Scientist: A histidine on one of the target's strands pairs backbone to backbone with the binder, beside a largely hydrophobic patch. The target is a Sulfobacillus protein, the cytotoxic translational repressor of a toxin-antitoxin stability system, or possibly one domain of it.

The target sequence is: MNVSWSDFALRDLKQFSAPEAKALKIQIEDILKFLPLDAGETVHIPYDNDYIVICHRYAHPAVTSVLRILFYEDVVDYL

The starting 74-residue minibinder is: SSKKEKFPFPVDGIKVIYYAPEKVKFPYAKVTDKNGKITNLAFLPGYTLEDAIEWIKDKYPDAVEIEITAIEPQ

Computed backbone of the complex, before any changes:
């Protein structure tokens, strides 16, 4: 499974310190590599009770993209 | 195989459908609201099954069904 990061998601990572952003990026990529094959097209990953990671799975080519990392209160429509 | 029987049970009026495929490394949930909208969640490995359900209850007050896989300890 290939994981890609949108420019917006890379900018969203800057909300965190450099060591935290690096660790979070690795954790997100690890989760996305092990999603079940029947997982939904849009997948959300809660982080630190305050944030949600928004991901989308594409089939052709098979890529899972990290789209955003947003403060939870800003993303009610995504939930 | 990785597939197991599903175990439905209620949590505060929400139907929870639990099962544990052998290769699950983190909780993964499909949450259905009262309008039939499905949200797919993957939780970080530190979440237990109970932590994930509690998070969903708190953030999805309109949830009517949670289908969730078990996580094996790291």
């Amino acid at each position: 499974m290939n994981v890609s990061w949108s420019d917006f998601a890379l900018r969203d990572l800057k909300q965190f310190s450099a060591p935290e952003a690096k660790a979070l990026k690795i954790q997100i990529e690890d989760i996305l590599k092990f999603l079940p094959l029947d997982a939904g097209e849009t997948v959300h990953i809660p982080y630190d009770n305050d944030y949600i990671v928004i991901c989308h799975r594409y089939a052709h080519p098979a890529v899972t993209s990290v789209l955003r990392i947003l403060f939870y209160e800003d993303v009610v429509d995504y939930l | 195989s990785s597939k197991k029987e599903k175990f439905p049970f209620p949590v505060d009026g929400i139907k929870v459908i639990y099962y544990a495929p052998e290769k699950v490394k983190f909780p993964y949930a499909k949450v259905t609201d009262k309008n039939g909208k499905i949200t797919n969640l993957a939780f970080l490995p530190g979440y237990t099954l109970e932590d994930a359900i509690e998070w969903i209850k708190d953030k999805y007050p309109d949830a009517v069904e949670i289908e969730i896989t078990a996580i094996e300890p790291q």

Colleague: The structures and binding effects are all computed, not measured, and may be mistaken. Each round is compared with the reference, the best design so far.

Scientist: Binder Phe26, on a strand, rests against the target's Ile31, Phe34 and Leu35. Should Phe26Trp go into affinity maturation?

Colleague: No, it is predicted to undermine binding. Tryptophan reaches target Asp30 but leaves Leu35, while binder Tyr28 loses target Leu35 and a hydrogen bond to Gly40. The larger ring probably shifts the local packing.

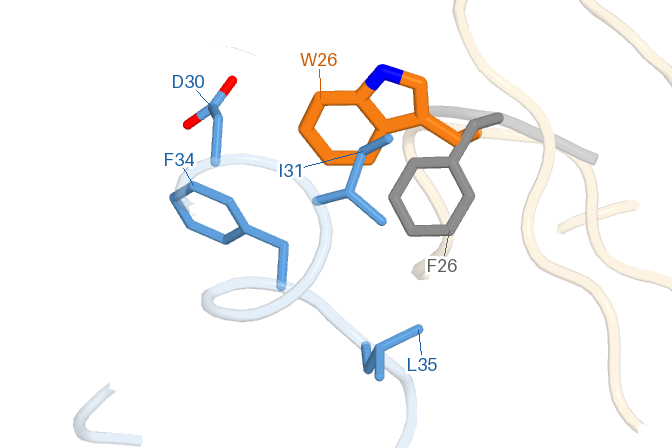
Phe26Trp beside target Asp30, Ile31, Phe34 and Leu35, with the old side chain gray, the new one orange and target residues blue. Only one of the repeated predictions is pictured each time, with dashes for its possible hydrogen bonds; only those that persist from model to model count as bonds in the text.

Scientist: Binder Ala42 pairs with the backbone of target His44, which the binder's loop residue Tyr60 only grazes. Is Ala42Val+Tyr60Arg predicted to bind more strongly?

Colleague: No, it appears to bind more weakly. Valine keeps the pairing and adds target Ile31, Leu35 and Val43, while arginine just brushes Tyr72. Binder Tyr28 loses the same contacts as before. Valine may crowd the interface, but either mutation could be responsible.

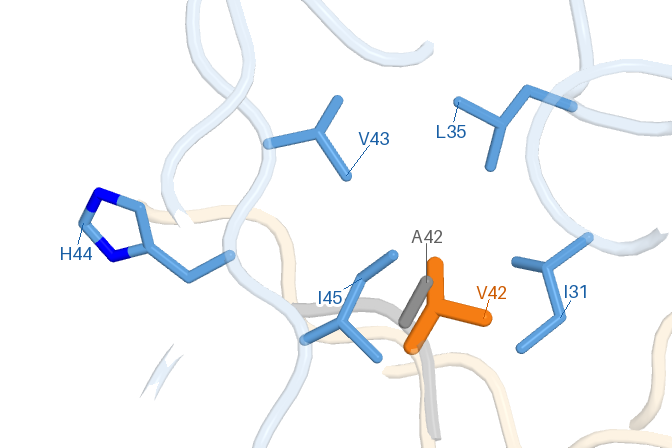
Ala42Val with target Ile31, Leu35, Val43, His44 and Ile45.

Scientist: Binder Pro27 sits in a strand, with no lasting target contact. Does Pro27Leu retain less affinity than the reference?

Colleague: No, it is predicted to hold more, and becomes the reference. Leucine makes no lasting contact either, though binder Gln74 now meets target Phe34. Replacing proline restores a backbone NH and may help the strand present its neighbors, Phe26 and Tyr28.

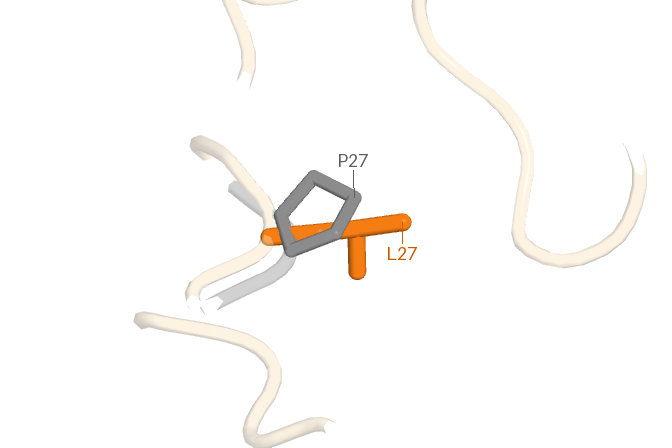
Pro27Leu, with no target residue near enough to draw.

Scientist: Binder Phe26 now lies against target Ile31 and Phe34. Is Phe26Leu worth taking forward?

Colleague: No, predicted binding falls sharply. Leucine touches the same residues, and binder Lys30 gains a salt bridge to target Asp38, but binder Lys25 loses its bridge to Asp30. A flat phenyl ring probably fits this surface better than a branched chain.

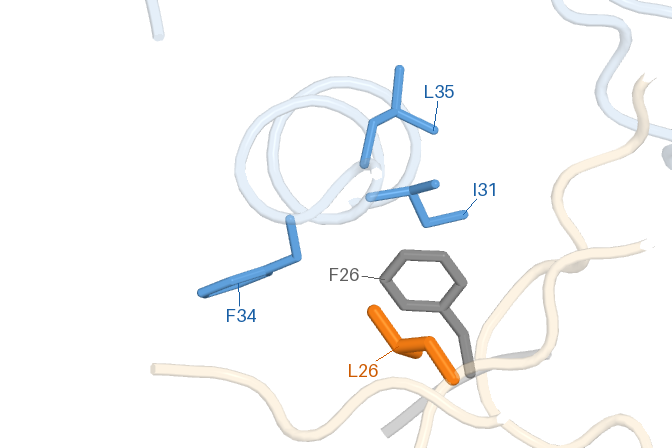
Phe26Leu with target Ile31, Phe34 and Leu35.

Scientist: Next door, binder Lys25 makes that bridge to target Asp30 and leans on Phe34. Would Lys25Ile bind more strongly?

Colleague: No, the model has it binding more weakly. Isoleucine keeps neither contact. A branched hydrocarbon may be ill suited to a position near an acidic side chain.

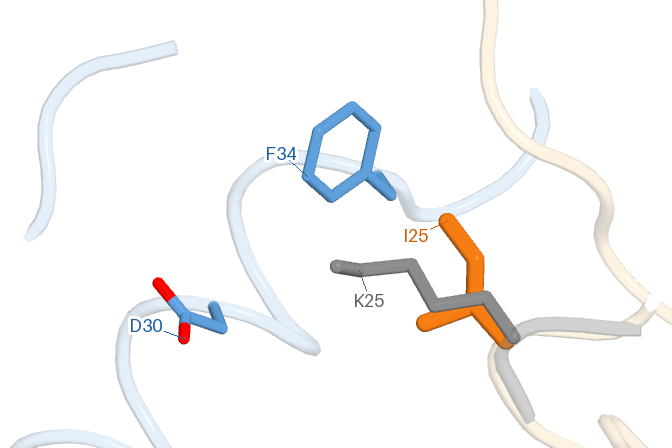
Lys25Ile with target Asp30 and Phe34.

Scientist: Binder Ala42 pairs with target His44, and the binder's loop residue Leu44 nestles against target Gln27, Ile45 and Tyr47. Does Ala42Met+Leu44Gln give up affinity?

Colleague: Yes, it is predicted to retain far less. Methionine reaches target Ile31, Phe34 and Leu35. Glutamine trades leucine's partners for Ile31 and a hydrogen bond to the Pro46 backbone, and binder Lys25 loses its bridge. Crowding and lost hydrophobic packing are both plausible, and this pair cannot separate them.

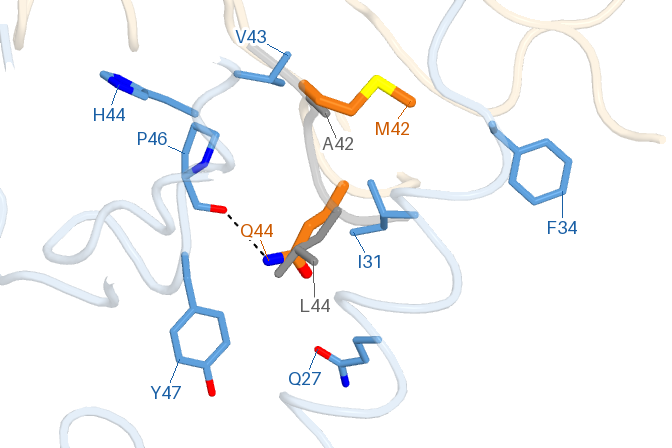
Ala42Met+Leu44Gln with target Gln27, Ile31, Phe34, Val43, His44, Pro46 and Tyr47.

Scientist: Back to binder Lys25, with its contacts to target Asp30 and Phe34. Should Lys25Asn go into affinity maturation?

Colleague: It is optional; predicted binding is about unchanged, so the reference keeps lysine. Asparagine loses both contacts, just as isoleucine does. The salt bridge therefore looks dispensable, and polarity may matter more here.

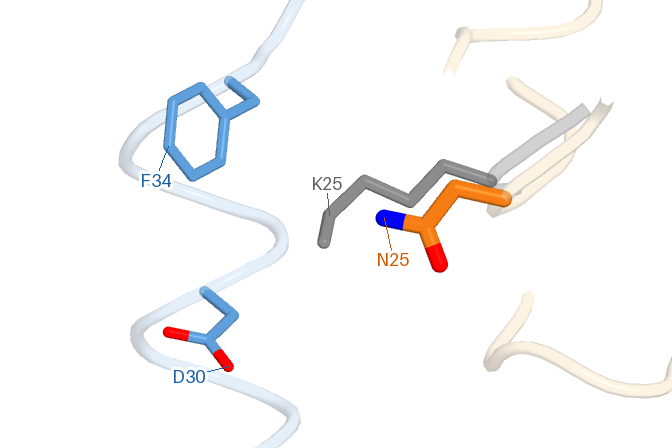
Lys25Asn with target Asp30 and Phe34.

Scientist: Binder Leu41, on the pairing strand, rests on target His44. Is Leu41His predicted to bind more strongly?

Colleague: No, it appears weaker. The new histidine still touches target His44, so the contacts don't explain the drop. A smallish polar ring may simply cover that surface less well.

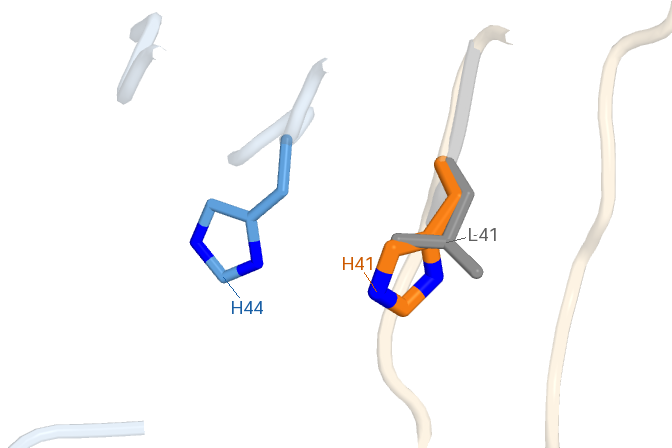
Leu41His with target His44.

Scientist: Binder Leu41 touches target His44, and Lys59, on the binder's helix, lies against target Tyr72. Does Leu41Arg+Lys59Leu retain less affinity?

Colleague: Yes, far less by prediction. The model cannot place the binder with confidence, so there are no new contacts to interpret. A charge at position 41 might disturb the pairing region, but neither mutation can be singled out.

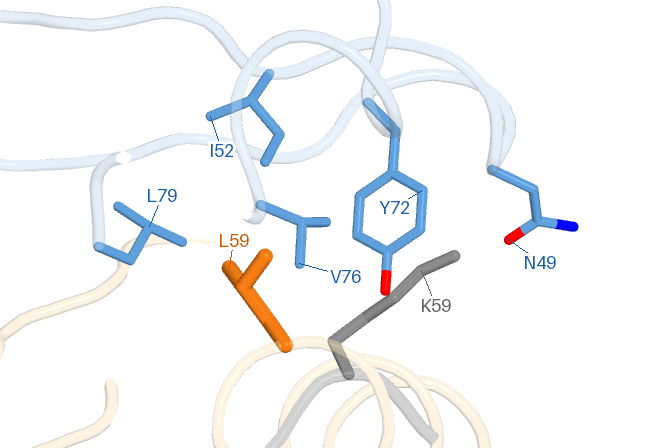
Lys59Leu, one mutation of the pair, with target Asn49, Ile52, Tyr72, Val76 and Leu79.

Scientist: Binder Leu44 sits against target Gln27, Ile45 and Tyr47. Should Leu44Ala be taken forward?

Colleague: No, it is predicted to undermine binding badly. Alanine loses all that packing and makes only a backbone hydrogen bond with target Pro46. Contacts gained elsewhere don't compensate. This spot seems to need a sizable hydrophobic side chain, which would also fit the earlier glutamine variant.

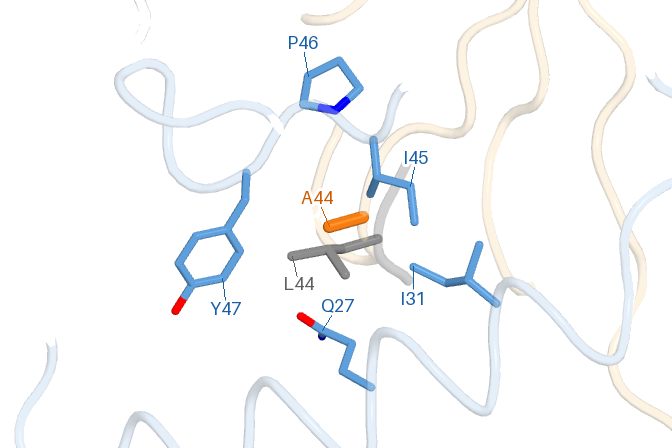
Leu44Ala with target Gln27, Ile31, Ile45, Pro46 and Tyr47.

Scientist: Binder Tyr28 covers target Leu35, Pro36, Ala39 and Val43 and hydrogen-bonds to the Gly40 backbone, while binder Lys59 touches target Tyr72. Would Tyr28Trp+Lys59Trp bind more strongly?

Colleague: No, predicted binding is comparable, and the reference stands. Trp28 keeps only target Leu35 and Pro36, and binder Ile71 loses Pro36. Trp59 spreads over target Ile52, Tyr72, Val75 and Leu79. A gain at one site may offset a loss at the other, or both may be neutral.

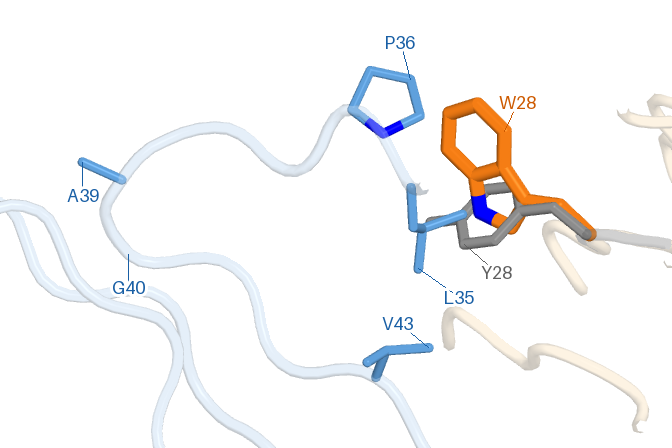
Tyr28Trp, one mutation of the pair, with target Leu35, Pro36, Ala39, Gly40 and Val43.

Scientist: On a later strand, binder Ile71 touches target Pro36. Does Ile71Leu give up affinity?

Colleague: Yes, it is expected to retain less. Leucine still reaches Pro36, so the contacts offer no explanation. Isoleucine's beta branching generally suits strands, which may matter here.

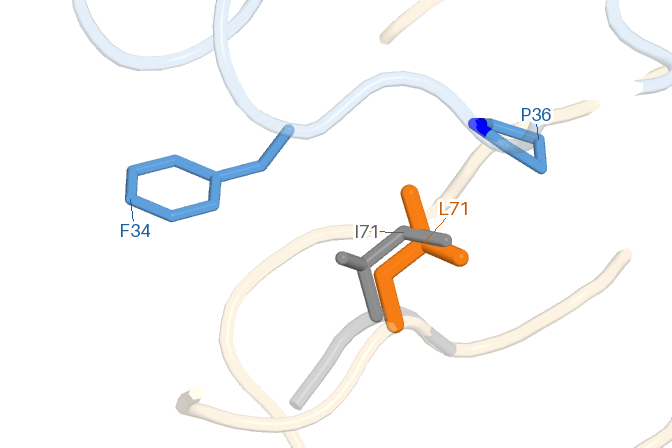
Ile71Leu with target Phe34 and Pro36.

Scientist: Binder Tyr60 only skims target His44 and Tyr72. Should Tyr60Leu go into affinity maturation?

Colleague: Yes, it is predicted to boost binding, and joins Leu27 in the reference. Leucine settles against target Leu79, whose backbone gains a hydrogen bond from binder Lys37. Binder Tyr28 loses target Ala39 and Gly40, and binder Ile71 loses Pro36. Securing the target's hydrophobic C-terminal residue apparently outweighs those losses.

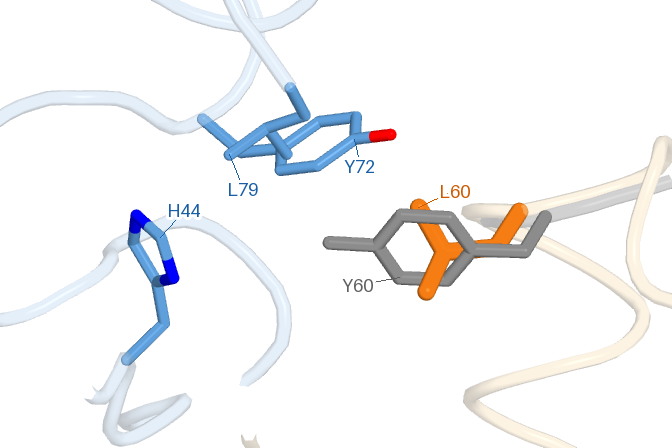
Tyr60Leu with target His44, Tyr72 and Leu79.

Scientist: In this reference, binder Phe26 contacts target Ile31 and Leu35. Is Phe26Gln predicted to bind more strongly?

Colleague: No, it appears to bind more weakly. Glutamine keeps only Ile31. New hydrogen bonds form to the target's Ala39 backbone, but binder Tyr28 loses Leu35 and Lys25 loses its bridge. With larger, branched and polar replacements all faring worse, phenylalanine's shape and hydrophobicity both seem to count.

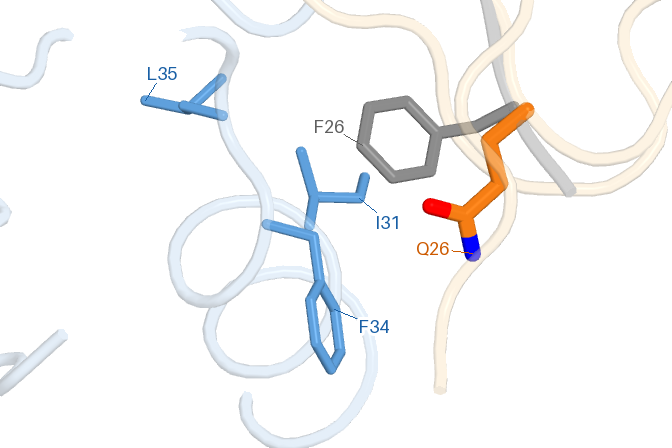
Phe26Gln with target Ile31, Phe34 and Leu35.

Scientist: Binder Leu41 rests on target His44, and the binder's loop residue Phe43 on target Pro46. Does Leu41Tyr+Phe43Tyr retain less affinity?

Colleague: No, it is predicted to retain about the same, and is not carried forward. Tyr41 keeps target His44 and adds Ile52, while Tyr43 stays on Pro46. Binder Tyr28 regains contacts, but Lys37 loses its bond to target Leu79. Both positions seem to have room for tyrosine, at least together.

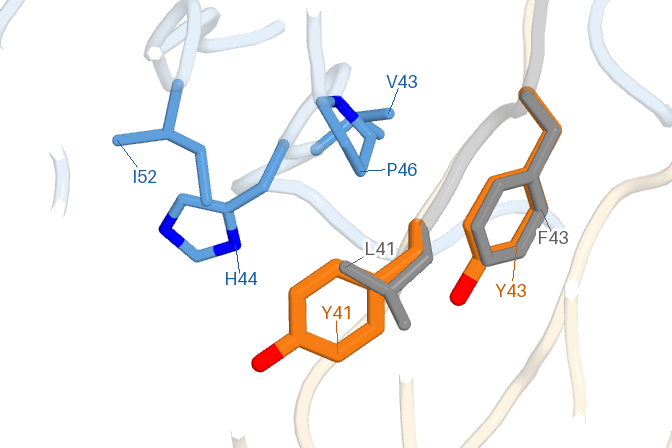
Leu41Tyr+Phe43Tyr with target Val43, His44, Pro46 and Ile52.

Scientist: Binder Pro21, in a loop, has no lasting target contact. Binder Asn40 touches target Val43 and hydrogen-bonds to the backbones of Thr42 and His44. Should Pro21Ala+Asn40Glu be taken forward?

Colleague: Yes, it is predicted to improve binding and becomes the reference. Alanine stays clear of the target. Glutamate keeps the His44 pairing, adds another hydrogen bond to that residue, and trades Thr42 and Val43 for the Gly40 backbone. Binder Tyr28 picks up target Ala39 and Val43, and Lys30 bonds to Asp38, while Phe26, Leu41 and Trp55 lose some packing. This round alone cannot apportion the credit.

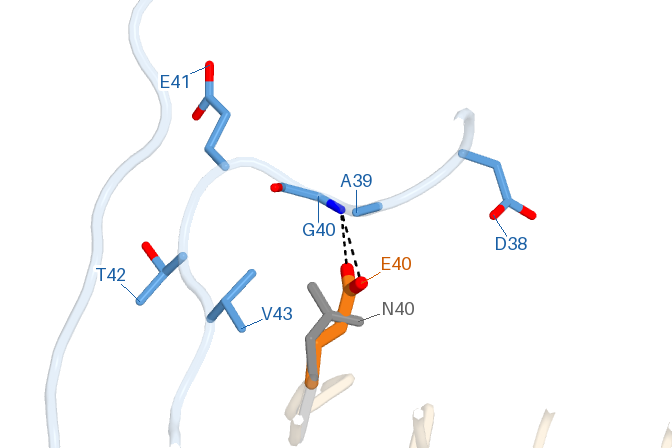
Asn40Glu, one mutation of the pair, with target Asp38, Ala39, Gly40, Glu41, Thr42 and Val43.

Scientist: Binder Glu40 now bonds to target Gly40 and His44. Would the reversal Glu40Asn, leaving Ala21 in place, bind more strongly?

Colleague: No, predicted binding is comparable, so Glu40 stays. Asparagine recovers target Thr42 and Val43, while binder Lys30 loses its bonds to target Asp38. Either side chain seems to serve, which points to Pro21Ala as the likelier source of the previous gain. The contacts don't say why; it may relax the binder's loop.

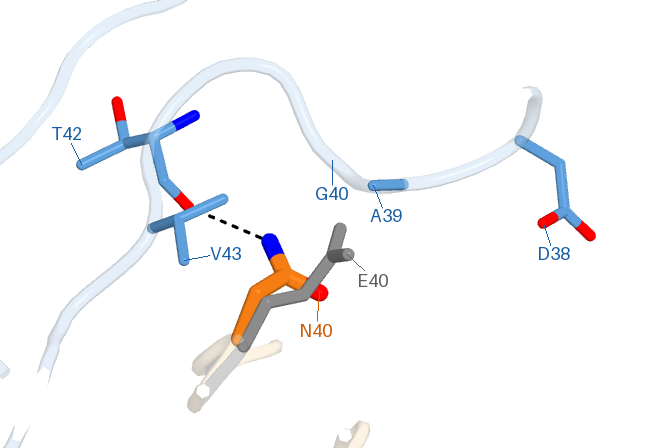
Glu40Asn with target Asp38, Ala39, Gly40, Thr42 and Val43.

Scientist: Which design comes out best overall?

Colleague: The one carrying Pro21Ala+Pro27Leu+Asn40Glu+Tyr60Leu. It is predicted to bind far better than the start, with a confidently modelled interface.

Its sequence is: SSKKEKFPFPVDGIKVIYYAAEKVKFLYAKVTDKNGKITELAFLPGYTLEDAIEWIKDKLPDAVEIEITAIEPQ

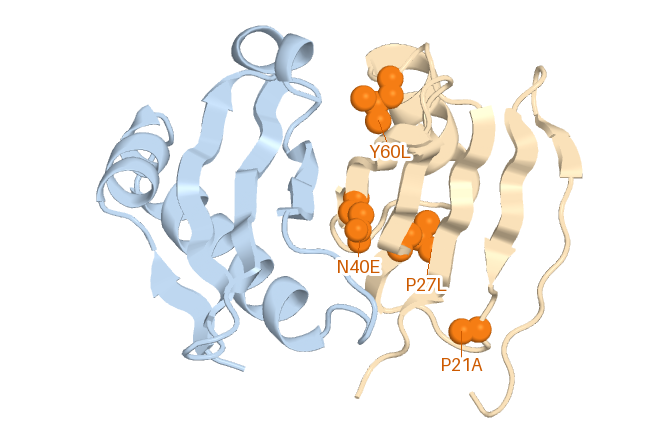
The final complex, with the target pale blue, the binder pale orange and the side chains that differ from the start as orange spheres.

Scientist: So what does this target want from a binder?

Colleague: The predictions favor a strand that pairs with target His44 through binder positions 40 and 42, flanked by well-fitted hydrophobic side chains. On the binder, that means phenylalanine at 26 against target Ile31 and Phe34, leucine at 44 against Ile45 and Tyr47, and leucine at 60 against Leu79. Binder Tyr28 covers target Leu35 and Pro36, with Ile71 alongside, while the rings of Phe43 and Trp55 rest on target Pro46. Binder position 40 accepts asparagine or glutamate, and 25 lysine or asparagine. Replacing the binder's proline at 27, and probably at 21, is favored although neither touches the target.

The predictions argue against replacing binder Phe26, shrinking Leu44, or using isoleucine at 25, histidine at 41 or leucine at 71. Extra bulk at 42 and a charge at 41 are suspect too, though both appear only alongside other mutations.